Side-chain preferences of a minibinder against an HPr domain-containing protein

The starting design is a 92-residue minibinder that lays three helices against its target, an HPr domain-containing protein from Lentisphaerota.

Target sequence: MLERKVVIRNQAGIHCRPSSMILMAAQEFPGCRFKVTSRNGDSDLTSILSLISLGLERGNEVTITADGAEEEAAMEKIAHLFSFEFDFPRE

Starting design: SLGRLQARLLILLKELEKLLIVLQKRLNTLVKARKAGSSKATIRRAERAFDVQVNKIDRSYFKVMRVMRAITAKQGGKSGPVNKAAANVRKN

Here is the predicted structure of the unmutated complex.
């Protein structure tokens, strides 16, 4: 079991598109169980509603746990997405 | 008023939940098509359906967040009632 703290960097937070991308990434690791804990609750990354309901905004911190098959690769990908700037303008 | 904002939040969360159920179905369809190695045309149709639904819902999501922020401001930074409303939607 791995545990990592990540800060949300996306300017618009973890809205529907980032949430969907995170859930799709979690499904790439079917032998791995996830838990994302925030001040407002947790999500096991199996329901877009549970993730959206956390209300994650830029600057919020979450604790991610990954436990199971390929947990190192799974953590790397999931943690990256939670800190990714999905809405960052390209210049 | 705080009470009106809380009532509006509950209405918006119920509407958002209905839209998220459909979004979850679109996501599941897309993931299944990719895993099955479906034709590019099939995958593109699923991606388009997903994109349409995402764009439709994000406006509803941001309305919810605006009301949640307004409630927080009126409560001096307390998030208890907002958390309860969100938890009720998530539970149901």
């Amino acid at each position: 079991m791995l545990e990592r703290k990540v800060v949300i960097r996306n300017q618009a937070g973890i809205h529907c598109r980032p949430s969907s991308m995170i859930l799709m990434a979690a499904q790439e690791f079917p032998g791995c169980r996830f838990k994302v804990t925030s001040r407002n609750g947790d999500s096991d990354l199996t329901s877009i509603l549970s993730l959206i309901s956390l209300g994650l905004e830029r600057g919020n911190e979450v604790t991610i746990t990954a436990d199971g098959a390929e947990e190192e690769a799974a953590m790397e990908k999931i943690a990256h997405l939670f800190s990714f700037e999905f809405d960052f303008p390209r210049e | 008023s705080l009470g009106r904002l809380q009532a509006r939040l509950l209405i918006l969360l119920k509407e958002l939940e209905k839209l998220l159920i459909v979004l979850q179905k679109r996501l599941n369809t897309l993931v299944k098509a990719r895993k099955a190695g479906s034709s590019k045309a099939t995958i593109r149709r699923a991606e388009r359906a997903f994109d349409v639904q995402v764009n439709k819902i994000d406006r509803s999501y941001f309305k919810v967040m605006r009301v949640m922020r307004a409630i927080t401001a009126k409560q001096g930074g307390k998030s208890g009632p907002v958390n309860k409303a969100a938890a009720n939607v998530r539970k149901n």

Helix 1 covers a largely nonpolar patch formed by target Leu23, Met24, Ile48, Leu49 and Ile52. Helix 2 crosses target His15 and Cys16, with salt bridges from binder Asp51 to target Arg17 and from binder Arg69 to target Glu57. Helix 3 rests beside target Asn40 and Ser53. All structures and binding effects described here are computed, not measured.

1. Under Arg90→Leu, the predicted interface becomes neither stronger nor weaker. The helix 3 arginine hydrogen-bonds to the backbone of target Asp42 and lies against Ser50 and Ser53, whereas leucine meets target Leu49 and Ser53. Nonpolar contact may offset the lost bond. The starting design remains the parent, the best design so far.

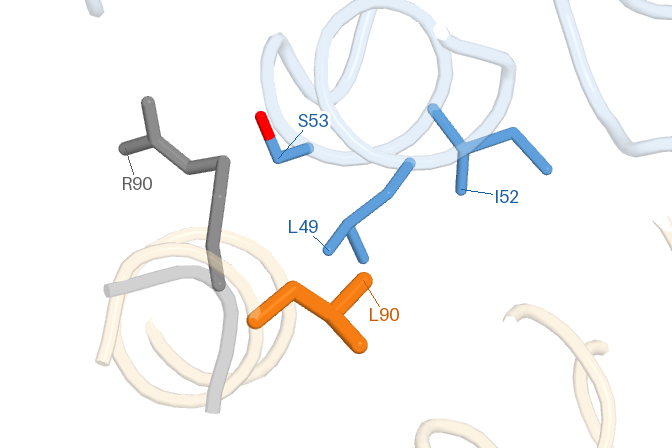
Arg90→Leu beside target Leu49, Ile52 and Ser53, with the old side chain gray, the new one orange and target residues blue. Here and below, any dashes link polar atoms that lie close in one sampled model; only those that persist from model to model count as bonds in the text.

2. The design combining Leu27→Ile with Arg90→Leu is predicted to be an improved binder. The pose shifts: position 27, in helix 1, moves from target Leu23 and Met24 to Ser20 and Ile48, while binder Leu90 covers target Leu49, Ile52 and Ser53. Since Leu90 alone is neutral, the β-branched isoleucine probably supplies the gain, by itself or together with the leucine. This design becomes the parent.

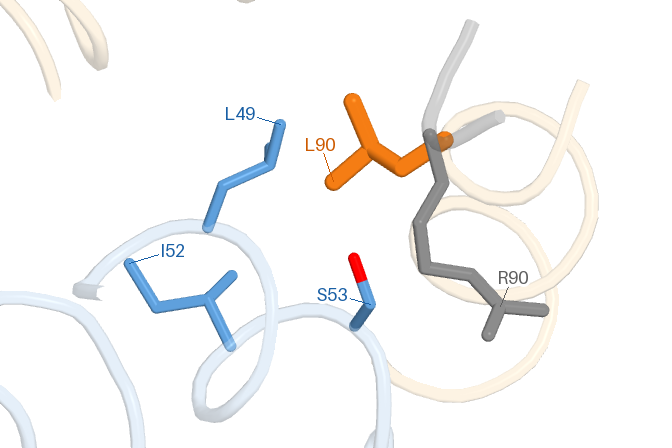
Arg90→Leu, with the old binder laid onto the new pose, near target Leu49, Ile52 and Ser53.

3. With Ile57→Arg and Tyr61→Gln, predicted affinity falls sharply. In the parent, these helix 2 residues respectively rest on target Cys16 and graze target Ile52; the variant has no reliable placement. A long, charged arginine may fit poorly beside Cys16, but losing the aromatic ring could also matter. The parent is retained.

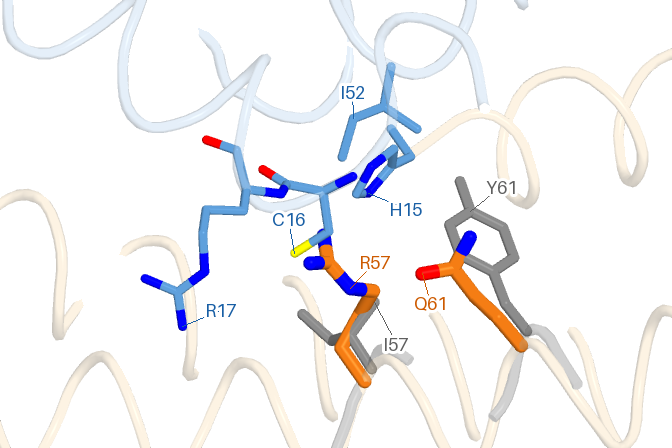
Ile57→Arg and Tyr61→Gln overlaid on the parent's pose, with target His15, Cys16, Arg17 and Ile52.

4. Under Phe50→Trp and Gln75→Asn, the modelled interface keeps about the same strength. Tryptophan retains phenylalanine's contacts with target Ser20 and Met24, adds Arg17 and Met21, and hydrogen-bonds to Ser20. Binder position 75 has no consistent contact in either form. The added contacts bring no evident benefit, and neither mutation is kept.

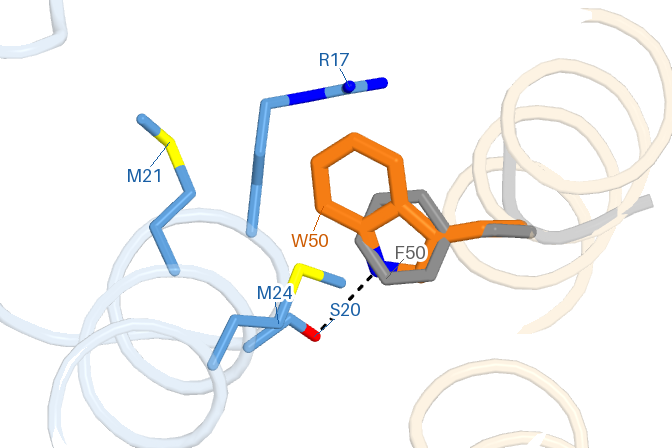
Phe50→Trp with target Arg17, Ser20, Met21 and Met24.

5. The Gln24→Thr and Tyr61→Phe design is computed to be an impaired binder. The parent's Gln24 lies against target Ile48 and hydrogen-bonds to its backbone, while binder Tyr61 only brushes target Ile52. Threonine is plausibly too short for that bond, although the new pose is uncertain and the two effects cannot be separated. The parent stands.

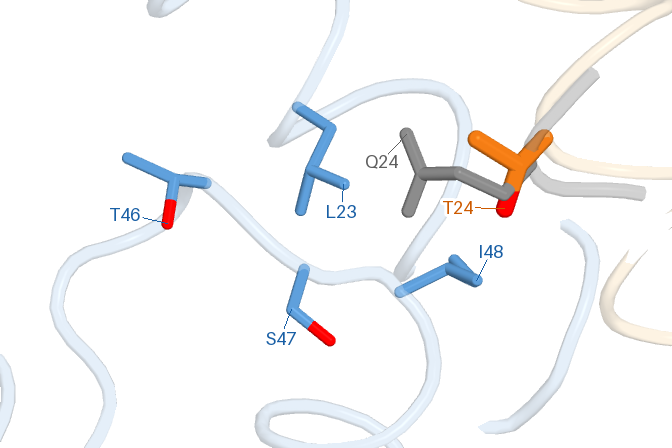
Gln24→Thr with target Leu23, Thr46, Ser47 and Ile48.

6. Through Ile27→Thr alone, expected affinity drops steeply. Isoleucine sits against target Ser20 and Ile48, whereas the threonine design cannot be placed with confidence. Threonine keeps the branching but is smaller and polar, suggesting that this site needs nonpolar bulk. Isoleucine stays.

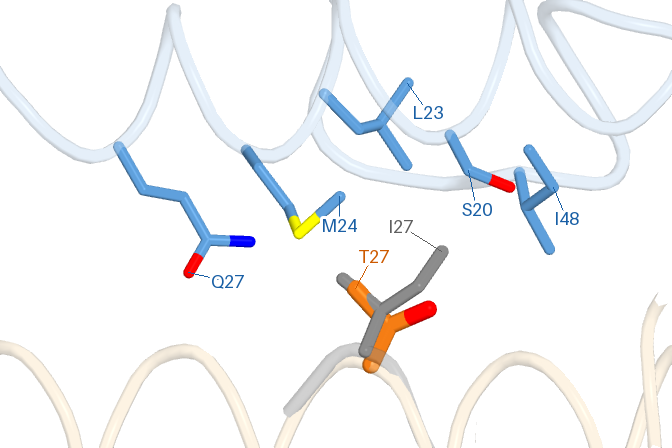
Ile27→Thr overlaid on the parent's pose, with target Ser20, Leu23, Met24, Gln27 and Ile48.

7. Under Phe50→Tyr and Leu90→Tyr, the predicted interface becomes weaker. Binder Tyr50 still meets target Ser20 and Met24, but Tyr90 gives up leucine's hold on target Leu49, Ile52 and Ser53. Binder Pro81 and Asn83 also lose contacts. The ring at 90 may unsettle helix 3, though a cost from the hydroxyl at 50 is not excluded. Both mutations are dropped.

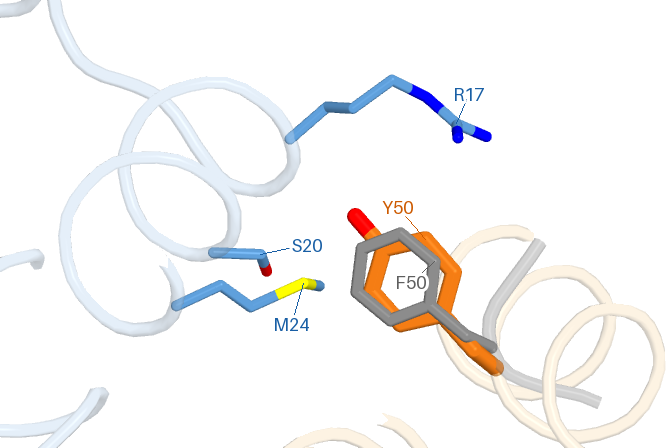
Phe50→Tyr with target Arg17, Ser20 and Met24.

8. For Leu23→Lys with Pro81→Val, the prediction is a severely impaired binder. In the parent, binder Leu23 contacts target Ile48 and binder Pro81 contacts target Glu57; the variant yields no dependable pose. Placing a charge against nonpolar Ile48 is a likely penalty, but replacing proline may contribute. The parent is unchanged.

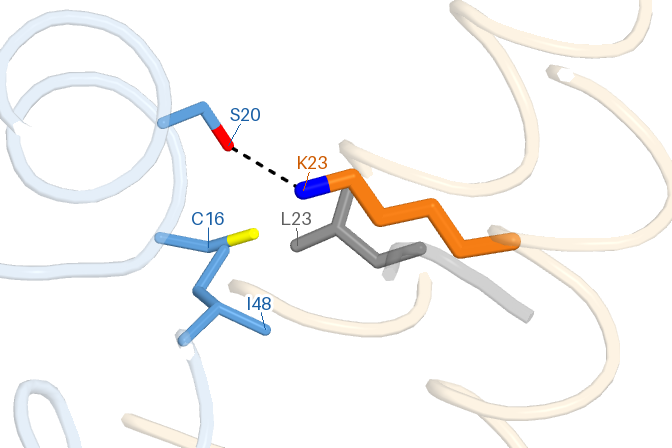
Binder Leu23→Lys with target Cys16, Ser20 and Ile48.

9. With Lys91→Leu, predicted affinity rises. Lysine's hydrogen bond to the backbone of target Asn40 gives way to leucine packing against target Ser53. An uncharged side chain may be easier to bury at this end of helix 3. The mutation is carried forward.

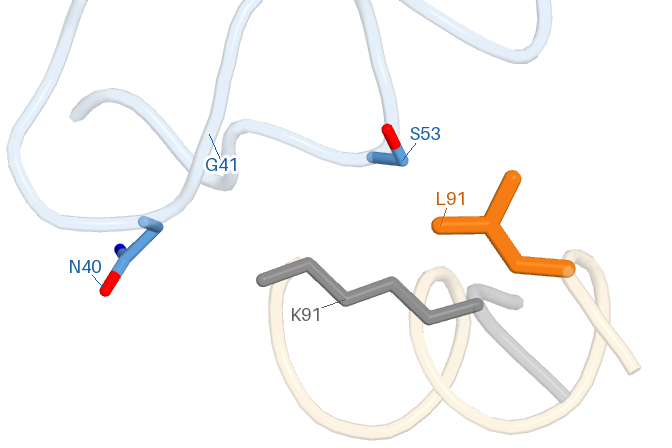
Lys91→Leu with target Asn40, Gly41 and Ser53.

10. Under Lys84→Tyr, the modelled interface becomes stronger. Lysine only skims target Asn40 and Gly55, while tyrosine settles on target Ser53, which in turn loses contact with binder Ala87 and Leu91. This exchange does not clearly explain the gain, which may instead reflect removing another charge from helix 3. This design is the new parent.

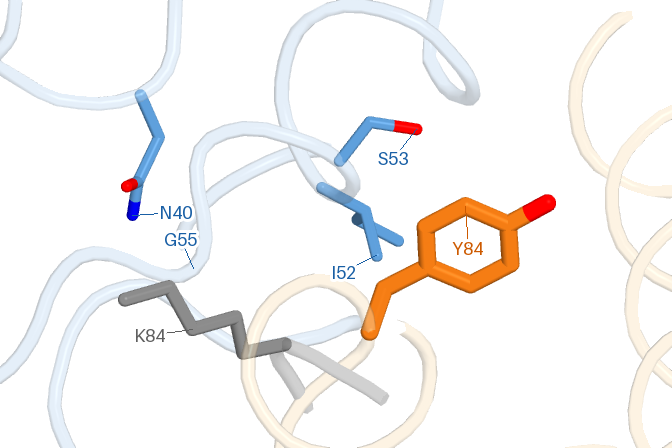
Lys84→Tyr with target Asn40, Ile52, Ser53 and Gly55.

11. The Phe50→Tyr and Val54→Tyr design is expected to be a far poorer binder. The parent's Phe50 rests on target Ser20 and Met24, and its Val54 on target Cys16 and Arg17. No trustworthy pose emerges for the variant. A ring replacing compact valine could crowd the target helix, although Tyr50 also appears in the weaker design 7 and may share responsibility. Neither mutation is adopted.

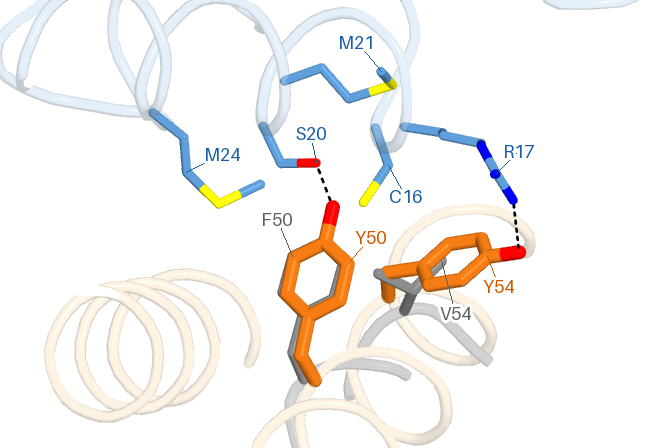
Phe50→Tyr and Val54→Tyr with target Cys16, Arg17, Ser20, Met21 and Met24.

12. With Tyr84→Leu, computed affinity holds steady. Leucine lacks tyrosine's contact with target Ser53 and scarcely reaches target Ile52. This suggests that design 10 benefits more from losing lysine than from gaining a ring. The parent keeps Tyr84.

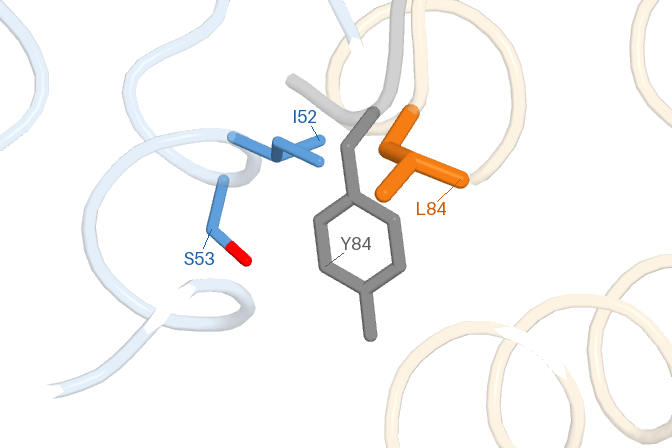
Tyr84→Leu with target Ile52 and Ser53.

13. Under Glu17→Asp and Gln24→Asn, the predicted interface becomes much weaker. Each side chain shortens by one methylene: position 17 loses a marginal contact with target Leu49, and position 24 loses both its packing and its backbone hydrogen bond at target Ile48. New hydrogen bonds from binder Asp58 do not compensate. Together with design 5, this suggests that glutamine's reach matters, though neither design isolates it. The parent is retained.

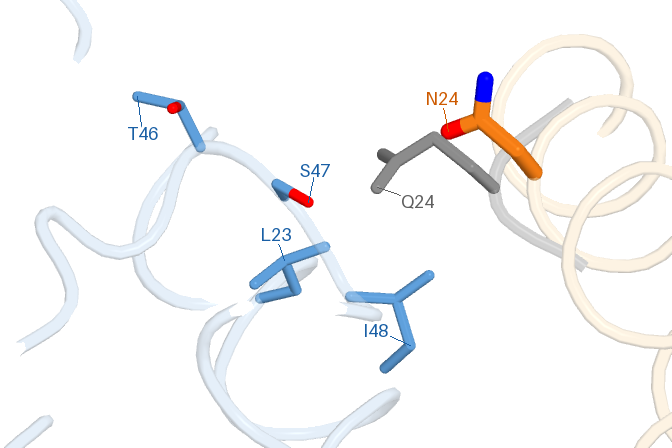
Gln24→Asn with target Leu23, Thr46, Ser47 and Ile48.

14. For Glu17→Lys with Ile57→Ser, the prediction is a greatly improved binder. Lysine lies along target Leu49, which glutamate hardly reaches, and serine keeps isoleucine's contact with target Cys16. The pose shifts, adding hydrogen bonds from binder Asn55 to target Arg17 and from binder Asp58 to target His15. Lysine's methylene chain may suit the leucine, and the small serine may let helix 2 settle, but their shares are unknown. Both mutations pass into the parent.

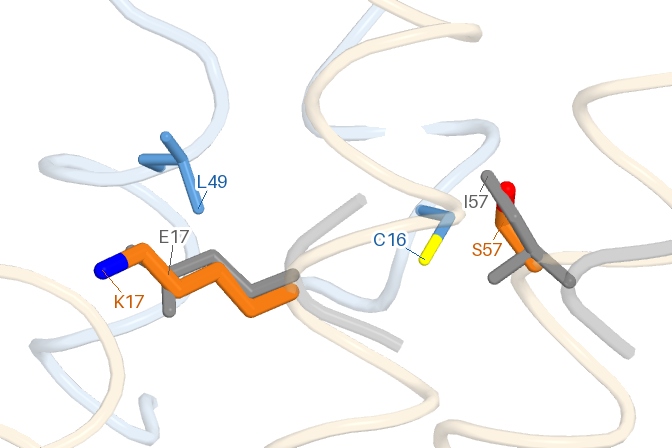
Ile57→Ser and Glu17→Lys with target Cys16 and Leu49.

15. With Asp51→Glu and Leu91→Asn, expected affinity stays level. Glutamate preserves the salt bridge to target Arg17, while asparagine replaces leucine's packing on target Ser50 and Ser53 with a hydrogen bond to Ser53. These serines appear to accept either kind of uncharged partner. Neither mutation is kept.

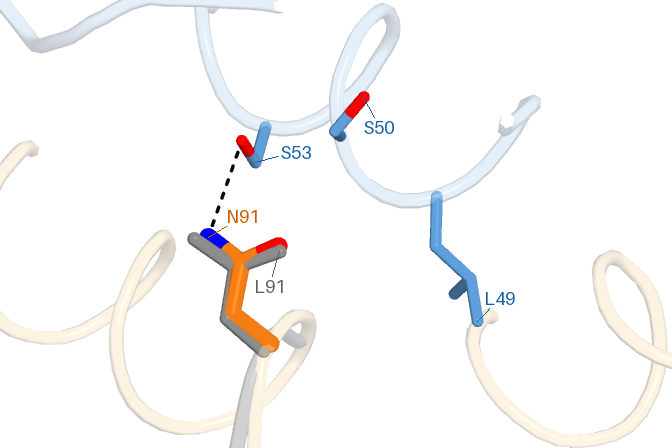
Leu91→Asn with target Leu49, Ser50 and Ser53.

16. Under Asn83→Ile and Leu91→Asn, the modelled interface is neither stronger nor weaker. Isoleucine leans on target Asn40 as the original asparagine does, and binder Asn91 again trades packing for a hydrogen bond to target Ser53. Position 83 therefore seems not to need its amide. The parent stands.

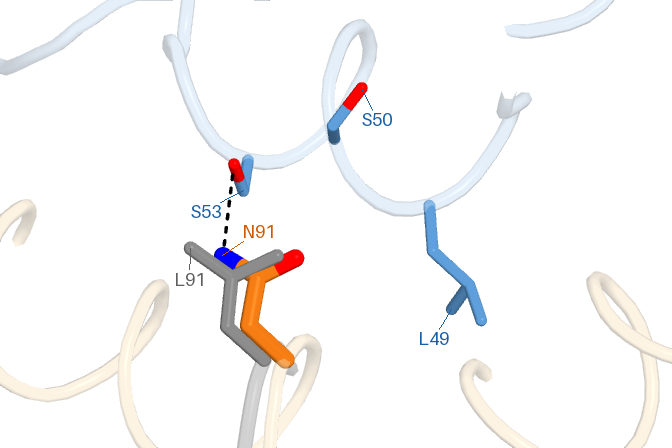
Leu91→Asn beside target Leu49, Ser50 and Ser53.

The best of the series is design 14, which carries Glu17→Lys, Leu27→Ile, Ile57→Ser, Lys84→Tyr, Arg90→Leu and Lys91→Leu. Its interface is modelled with confidence, and it is predicted to bind far better than the starting design.

Final sequence: SLGRLQARLLILLKELKKLLIVLQKRINTLVKARKAGSSKATIRRAERAFDVQVNKSDRSYFKVMRVMRAITAKQGGKSGPVNYAAANVLLN

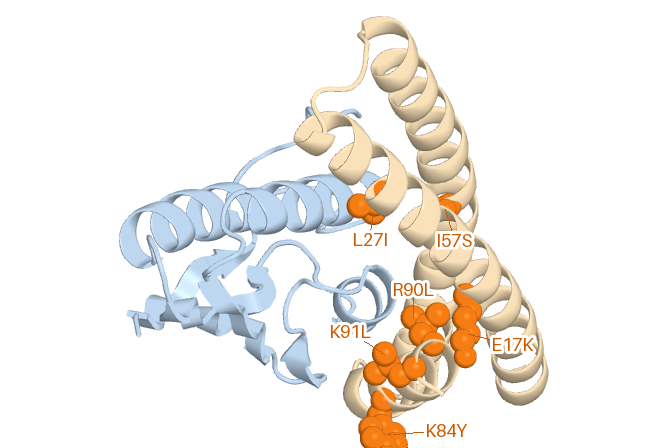
The final complex, with the target pale blue, the binder pale orange and side chains that differ from the start as orange spheres.

On binder helix 1, the predictions favor nonpolar side chains at 20 and 23 over target Ile48, isoleucine at 27 against target Ser20, and a glutamine at 24 that reaches the Ile48 backbone. Binder Lys17 and Ser57 are favored as a pair. On helix 2, the preferred arrangement has phenylalanine or tryptophan at 50, compact valine at 54, either acidic residue at 51 facing target Arg17, and Asp58 bonding to target His15 and the adjacent backbone. On helix 3, leucine at 90 fits target Leu49 and Ile52, and uncharged residues are preferred to lysine at 84 and 91.

The clearest single substitution to avoid is threonine at binder position 27. On the evidence of paired mutations only, the predictions also disfavor a shorter side chain at 24, lysine at 23, arginine at 57, and tyrosine at 50, 54 or 90.